# Side-chain swaps in a minibinder against bleomycin resistance protein

The site on this bacterial bleomycin resistance protein poses a problem of mixed chemistry. Aromatic rings on its strands and loops invite nonpolar packing, while the histidines and acidic groups among them need polar partners or access to water. A helical binder of 65 residues has to accommodate both. All structures and binding effects described here are computed, not measured.

Target sequence: MKLIEVIPCLRIFDEQKAREFYIEFLEFTVDWEHKFEDDFPIYMQIAKGDCHLHLTEHHGDGCPGSSLIIDMKGLEAYQQTLLSKEYKYARPGFEKTEWGTLEMAISDPFGNRLTFSERLQ

Starting binder: GPSARYRAMARALIEYRRQVRTSDDELERRGAEFGLRLGLRIADDYLPDPADRRRFKRLRRELMQ

Folding the sequences together gives this model.
């Protein structure tokens, strides 16, 4: 038996704000989305590299205020890219932790916290 | 007749099944598989008319064949 992957499902409350934050700002891409009509809740799978997330407006899929740690490489360059975009909702910095990681914490518009973490060698 | 909600859901689910069976794109097929699961899960929440729920039960059986 071998577990392969977990895909976190994040609760969102506004499709346009989610796209501005996850796609336009964080530069995730959309793998697929499902919305049966314009007034229906959206469900999306988004990706950046090998990292996959689900974003859901459906009730019952998840609770607001989730917290994720996302391990990555190239955090400093990514943070510089985000700063250069002049995005009005967030200007994240990063810090070096006492246990040997670089970390950049950012919250989406819905209270979900994303901590990007890169282990220093 | 069927409601606009029923027609939208039915059209989407029929297309998802077609994509699962015929698409050459793995990501499209996996997305369509999830779309089928999602629609089957939420139908009762979004189809308040009992006649549409009965139509949906028949559609579901057809989709699963």
């Amino acid at each position: 038996m071998k577990l392969i992957e977990v895909i976190p499902c994040l609760r969102i409350f506004d499709e346009q704000k989610a796209r501005e934050f996850y796609i336009e700002f964080l530069e995730f891409t959309v793998d697929w989305e499902h919305k049966f009509e314009d007034d229906f809740p959206i469900y999306m799978q988004i990706a950046k590299g090998d990292c996959h997330l689900h974003l859901t407006e459906h009730h019952g899929d998840g609770c607001p205020g989730s917290s994720l740690i996302i391990d990555m490489k190239g955090l400093e360059a990514y943070q510089q890219t985000l700063l250069s975009k002049e995005y009005k909702y967030a200007r994240p910095g990063f810090e070096k932790t006492e246990w040997g990681t670089l970390e950049m914490a950012i919250s989406d518009p819905f209270g979900n916290r994303l901590t990007f973490s890169e282990r220093l060698q | 007749g069927p409601s606009a909600r029923y027609r939208a859901m039915a059209r989407a689910l029929i297309e998802y099944r077609r994509q699962v069976r015929t698409s050459d794109d793995e990501l499209e097929r996996r997305g369509a598989e999830f779309g089928l699961r999602l629609g089957l899960r939420i139908a009762d929440d979004y189809l308040p008319d009992p006649a549409d729920r009965r139509r949906f039960k028949r559609l579901r059986r057809e989709l699963m064949q």

At the outset, the binder's first helix lies along the target loop bearing Phe36, Glu37 and Phe40. Its second helix runs from target Trp32 and His34 to His58 and Asp61. Each candidate is built from the best design so far, called the template, and compared with it.

## 1. A4G+L27P+L38K

Under A4G+L27P+L38K, predicted affinity drops sharply, and no reliable complex emerges. In the template, binder Leu27 rests on target Asp31 and Trp32, and binder Leu38 on target Phe36, Tyr43 and His58. Proline may distort the second helix and lysine may bring charge into an aromatic patch, but their effects cannot be separated from each other or from the peripheral A4G.

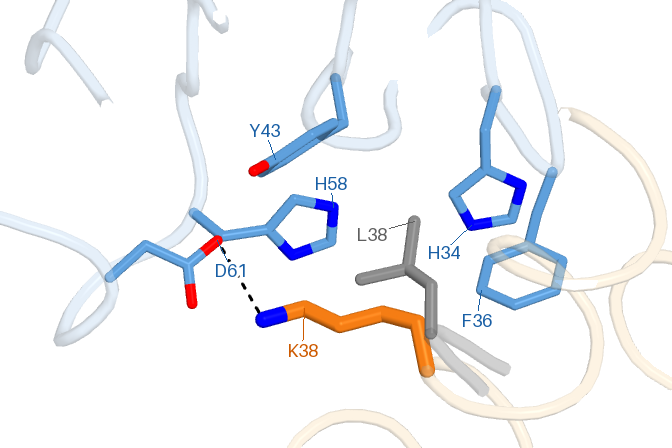
L38K near target Phe36, Tyr43 and His58, with the old side chain gray, the new one orange and target residues blue. The close-ups each come from a single predicted structure, whose polar contacts are dashed; a bond that most other predictions lack is treated as absent in the text.

## 2. L38Y

Variant L38Y behaves as an improved binder in the prediction. Binder Tyr38 keeps the leucine's packing against target Phe36, Tyr43 and His58 and adds a hydrogen bond to the backbone of target Pro41. A ring with a polar tip appears well suited to this partly aromatic, partly polar spot. The candidate becomes the template.

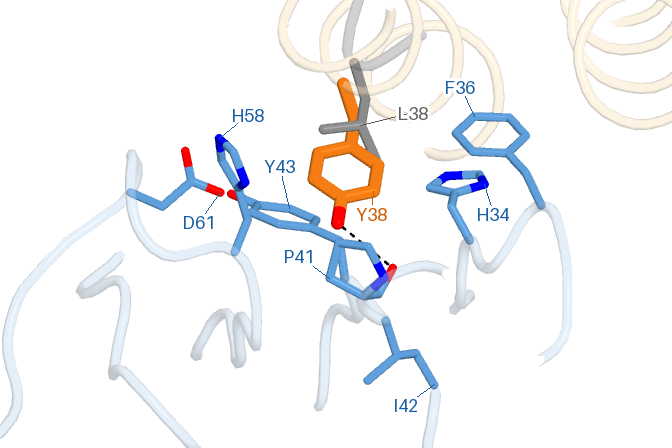
L38Y among target Phe36, Pro41, Tyr43 and His58.

## 3. A12G+Y16L+G39L

With A12G+Y16L+G39L, predicted binding comes out weaker than for the template. Binder Leu39 gains packing on target Phe36 as Gly12 largely gives it up. Binder Leu16 also touches that ring but lacks the tyrosine's hydrogen bond to target His34, and binder Gly35 loses its backbone bond to the same histidine. The loosened hold on His34 may contribute, and the template stays.

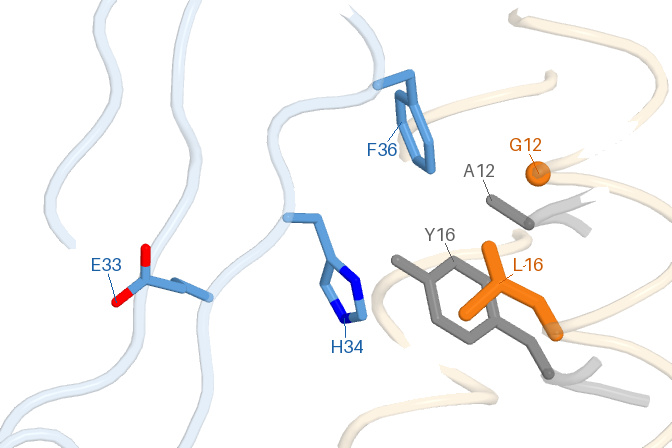
Y16L and A12G beside target His34 and Phe36.

## 4. R5S+A8G+Y38A+Y46H

Predicted binding falls steeply with R5S+A8G+Y38A+Y46H, leaving no dependable pose. The swaps remove binder Arg5, which pairs with target Asp39, shrink Ala8 beside target Glu37, and replace both tyrosines that contact target Pro41 and His58. So much is stripped at once that no single loss can be blamed.

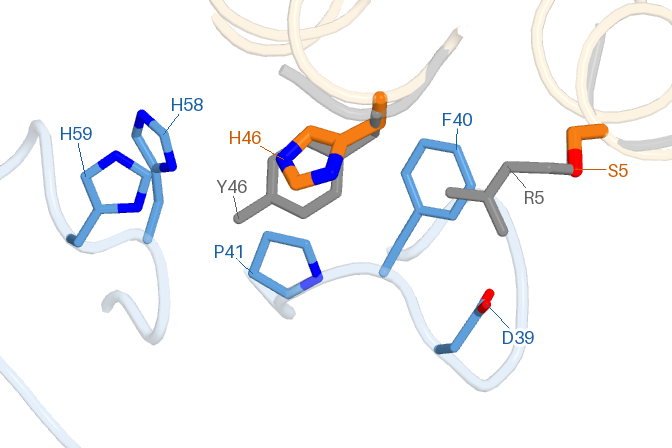
Y46H and R5S, laid onto the earlier pose, near target Asp39, Phe40 and His58.

## 5. L27F+R30V+F34Y+G35M

Under L27F+R30V+F34Y+G35M, computed affinity goes far down. Binder Phe27 and Tyr34 keep their predecessors' contacts, while Val30 makes no lasting one. Binder Met35 packs against target Trp32, Glu33 and His34, but the backbone hydrogen bonds from binder positions 31 and 35 to His34 disappear. A side chain at 35 may prevent the helix from approaching closely enough.

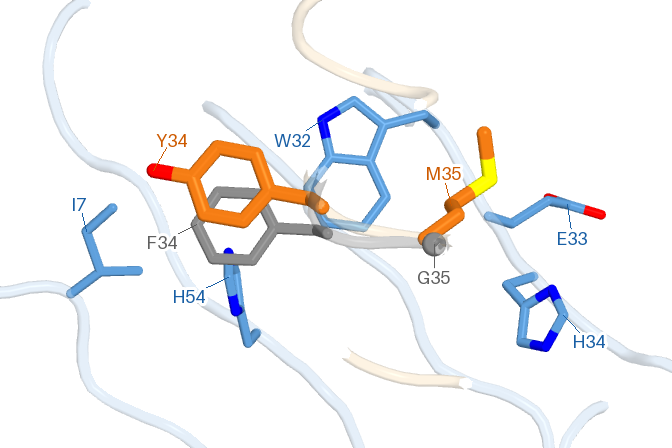
F34Y and G35M near target Trp32, His34 and His54.

## 6. A12L+Y16H+L27R

Variant A12L+Y16H+L27R is predicted to be a severely compromised binder. Binder Leu12 still meets target Phe36, but His16 loses both that ring and the hydrogen bond to target His34. Binder Arg27 lies against target Asp31 without forming a salt bridge. Binder Gly31 also loses its bond to His34, suggesting a poorer seat for the second helix.

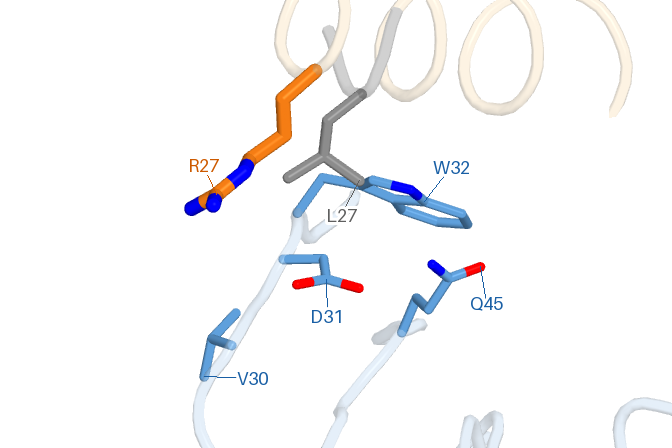
L27R near target Asp31 and Trp32.

## 7. Y16L+G31A+G35A+Y46L

With Y16L+G31A+G35A+Y46L, modelled binding comes out much weaker than for the template. Binder Ala31 and Ala35 pack on target Trp32 and His34, respectively, but lose the glycines' backbone bonds to His34, which Leu16 only grazes. Binder Leu46 trades target His58 for Phe36. Even methyl groups may be too bulky at the glycine positions, although the other swaps cloud that inference.

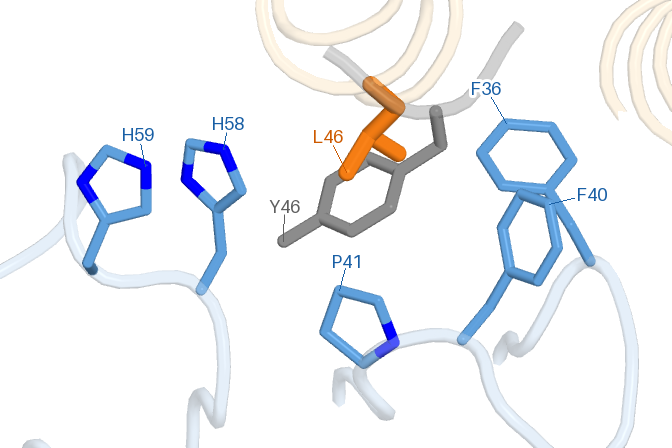
Y46L near target Phe36, Phe40, Pro41 and His58.

## 8. Y16H+R30E+G39N+Y46G

What happens to predicted binding with Y16H+R30E+G39N+Y46G is a steep decline, with no trustworthy complex. Binder Arg30 has little target contact to lose, but the replaced tyrosines cover target His34, Phe36, Phe40 and Pro41. Binder Asn39 would also place a polar amide beside Phe36. Several of these changes could contribute.

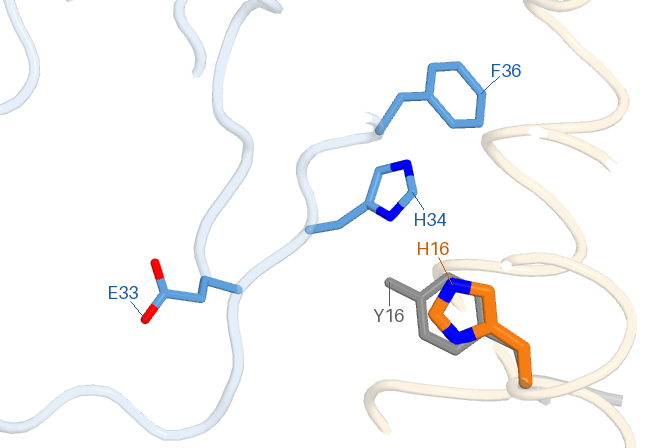
Y16H near target His34 and Phe36.

## 9. Y16L+Y46E+R60Y

Under Y16L+Y46E+R60Y, predicted affinity goes up. Binder Leu16 retains packing on target Phe36, and Glu46 on target Phe40 and Pro41, while the former tyrosines' hydrogen bonds to target His34 and His58 are lost. Binder Tyr60, in the third helix, has no sustained target contact. The contacts do not explain the gain, but they show that those two bonds are dispensable here. All three swaps enter the template.

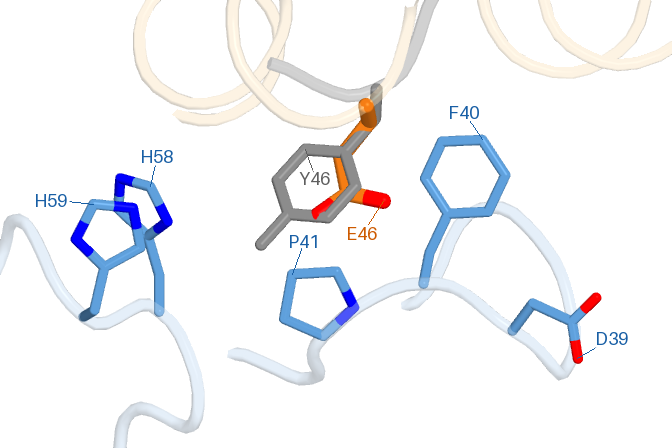
Y46E near target Phe40, Pro41 and His58.

## 10. A8L+G31I+F34S+D45P

Variant A8L+G31I+F34S+D45P behaves as a far poorer binder in the model and yields no credible pose. Serine removes binder Phe34's ring from target Trp32, Tyr43 and His54, and isoleucine adds bulk at binder position 31. Proline replaces binder Asp45, a hydrogen-bond partner of target His59, while Leu8 enlarges the side chain facing target Glu37. The causes cannot be disentangled.

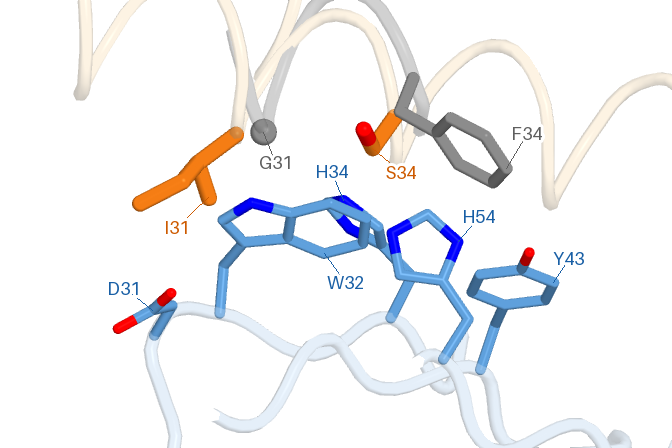
F34S and G31I, laid onto the earlier pose, near target Trp32, His34, Tyr43 and His54.

## 11. R5E+I42L+D45G+E46D

With R5E+I42L+D45G+E46D, computed binding is much weaker than for the template, and the binder shifts on the target. Binder Glu5 nearly loses target Phe40, Leu42 loses Pro41, and Gly45 gives up the bond to target His59. The shorter Asp46 leaves target Phe40 and Pro41 to bond with His58 and the His59 backbone. These new polar contacts apparently fail to repay the lost packing.

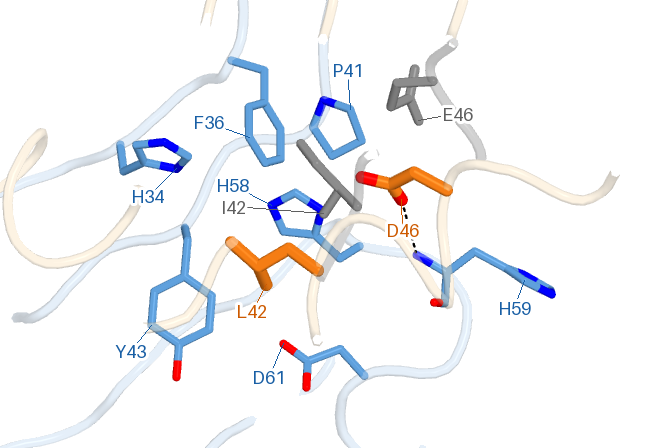
I42L and E46D near target Phe36, Pro41, His58 and His59.

## 12. E46P

Predicted binding plunges with E46P alone, and no reliable pose remains. Binder Glu46 lies against target Phe40 and Pro41 at the end of the second helix. Proline lacks a backbone amide hydrogen and restricts the chain's geometry, so it probably disturbs the helix as well as that packing.

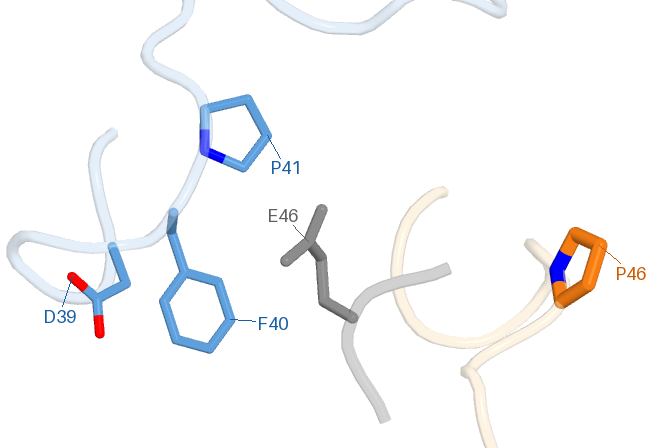
E46P, laid onto the earlier pose, near target Asp39, Phe40 and Pro41.

## 13. T22N+G35A+Y38Q+E46W

Under T22N+G35A+Y38Q+E46W, expected affinity falls a long way. Binder Asn22 stays off the interface, and Trp46 keeps the glutamate's partners. Binder Gln38 bonds to target Asp61 and retains Tyr43, but abandons His34, Phe36, Pro41 and His58. With Ala35 present, both backbone bonds to target His34 vanish again. The missing ring and the added methyl are both plausible causes.

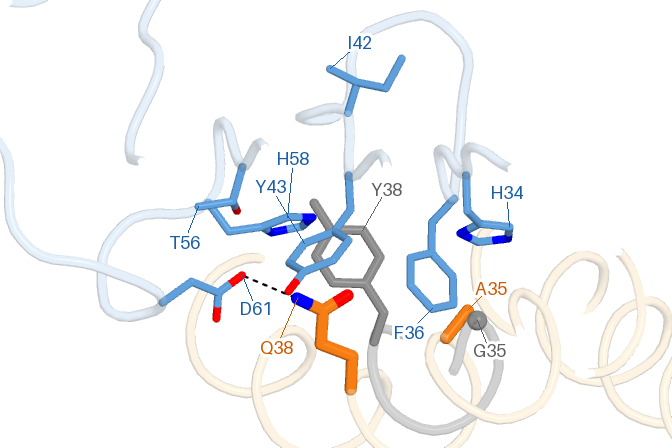
Y38Q and G35A near target His34, Phe36, Tyr43 and Asp61.

## 14. G39K

Variant G39K is modelled as a badly compromised binder, with no dependable complex. Binder Gly39 only brushes target Phe36. A lysine here would likely push a long, charged side chain into the nonpolar packing around that ring, where it would be hard to keep hydrated.

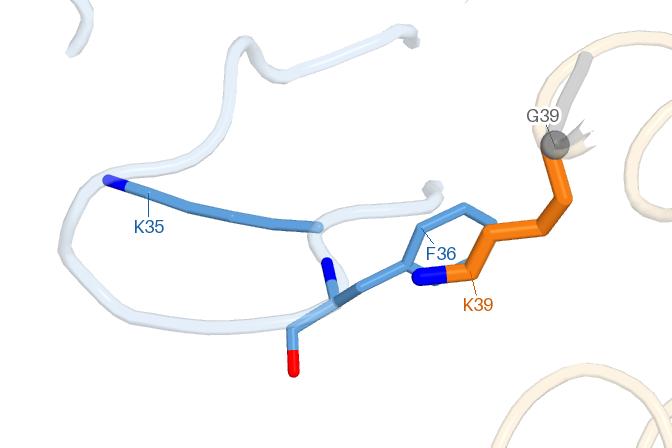
G39K, laid onto the earlier pose, near target Lys35 and Phe36.

## 15. L27R+G31S+I42Y+E46L

With L27R+G31S+I42Y+E46L, predicted binding comes out far below the template's. Binder Arg27, Ser31 and Tyr42 form hydrogen bonds to the target's Val30 backbone, Glu33 backbone and Asp61, respectively, and Leu46 reaches target Phe36. However, both backbone bonds to target His34 go, and binder Tyr38 leaves Phe36. The new contacts seem to come at the expense of the central fit.

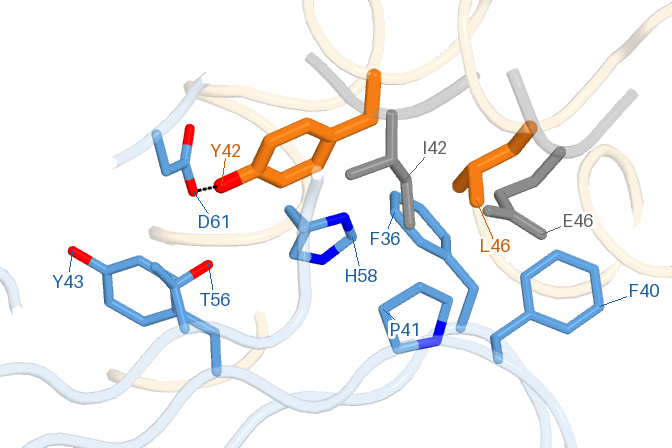
I42Y and E46L near target Phe36, Phe40, His58 and Asp61.

## 16. R5Q+L16D+G31M

What happens to computed binding with R5Q+L16D+G31M is a large drop, without a convincing pose. Glutamine replaces binder Arg5 on target Phe40, aspartate puts charge where binder Leu16 meets target Phe36, and methionine fills the space at binder Gly31 near target His34. The last two look chemically unfavorable, though neither is tested alone.

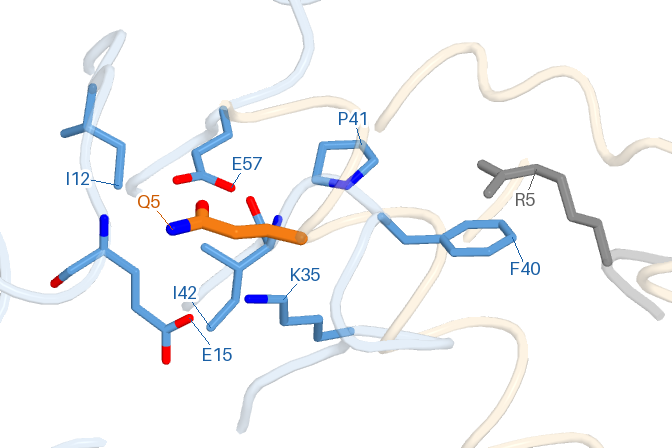
R5Q, laid onto the earlier pose, near target Phe40 and Pro41.

## 17. G39E

Under G39E, predicted affinity goes down sharply, and again no reliable complex forms. Binder position 39 thus rejects a negative charge as well as a positive one. The likely problem is burying a charged group beside target Phe36, although these two swaps alone cannot rule out simple crowding.

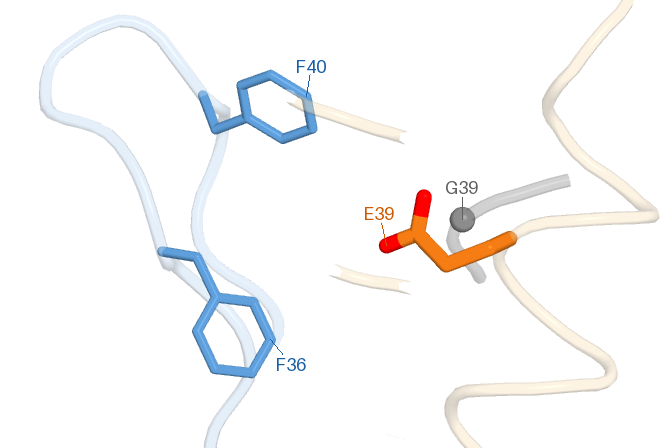
G39E near target Phe36 and Phe40.

## 18. A12G+R37Y+G39L+A43V

Variant A12G+R37Y+G39L+A43V is predicted to be an improved binder and becomes the template. Binder Leu39 packs on target Phe36 while Gly12 recedes from it, perhaps making room. Binder Tyr37 and Val43 make no lasting target contact, and Arg41 gains a backbone bond to target His58. Leucine's fit suggests that charge, more than size, troubles position 39. Yet A12G and G39L also appear in the weaker candidate 3, so the gain depends on context and belongs to the whole set.

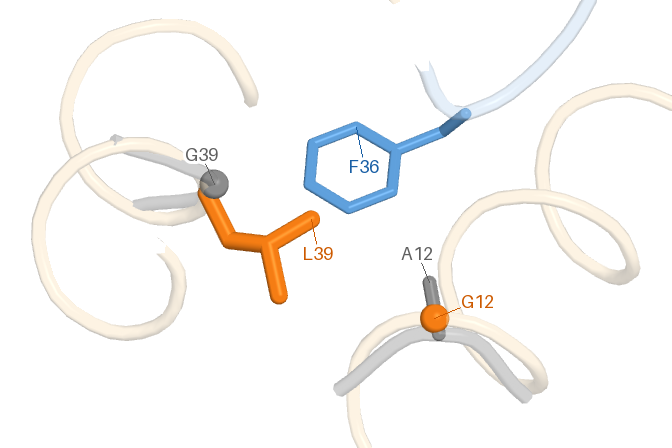
A12G and G39L beside target Phe36.

## The resulting design and the site's preferences

Candidate 18 is the best design overall, with a confidently modelled interface and far stronger predicted binding than the start. It carries L38Y, Y16L+Y46E+R60Y and A12G+R37Y+G39L+A43V.

Final binder: GPSARYRAMARGLIELRRQVRTSDDELERRGAEFGLYYLLRIVDDELPDPADRRRFKRLYRELMQ

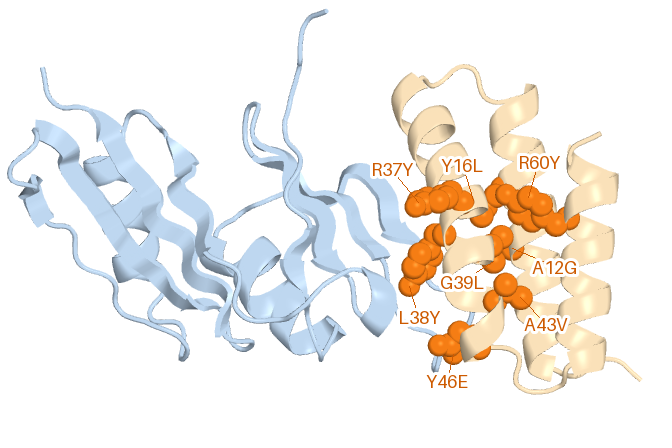
The final complex, with the target pale blue, the binder pale orange and side chains that differ from the start as orange spheres.

The predictions favor nonpolar packing around target Phe36, supplied by binder Leu16, Tyr38, Leu39 and Ile42. Tyrosine at 38 is the only gain isolated by a single swap, and it combines ring packing with a hydrogen bond to the target Pro41 backbone. Binder Leu27 and Phe34 extend the packing to target Trp32. Glycine is favored at binder positions 31 and 35, where the backbone bonds to target His34; every candidate that enlarges either fares much worse, though always alongside other swaps.

At the rim, the favored design pairs binder Arg5, Arg11 and Arg41 with target Asp39, Glu37 and Asp61, respectively, and binder Asp45 with target His59. Binder position 46 accepts tyrosine or glutamate, both long enough to lie on target Phe40 and Pro41. The predictions argue against charge at binder position 39, proline at 46, and extra hydrogen bonds gained at the cost of the central packing or the close approach to target His34.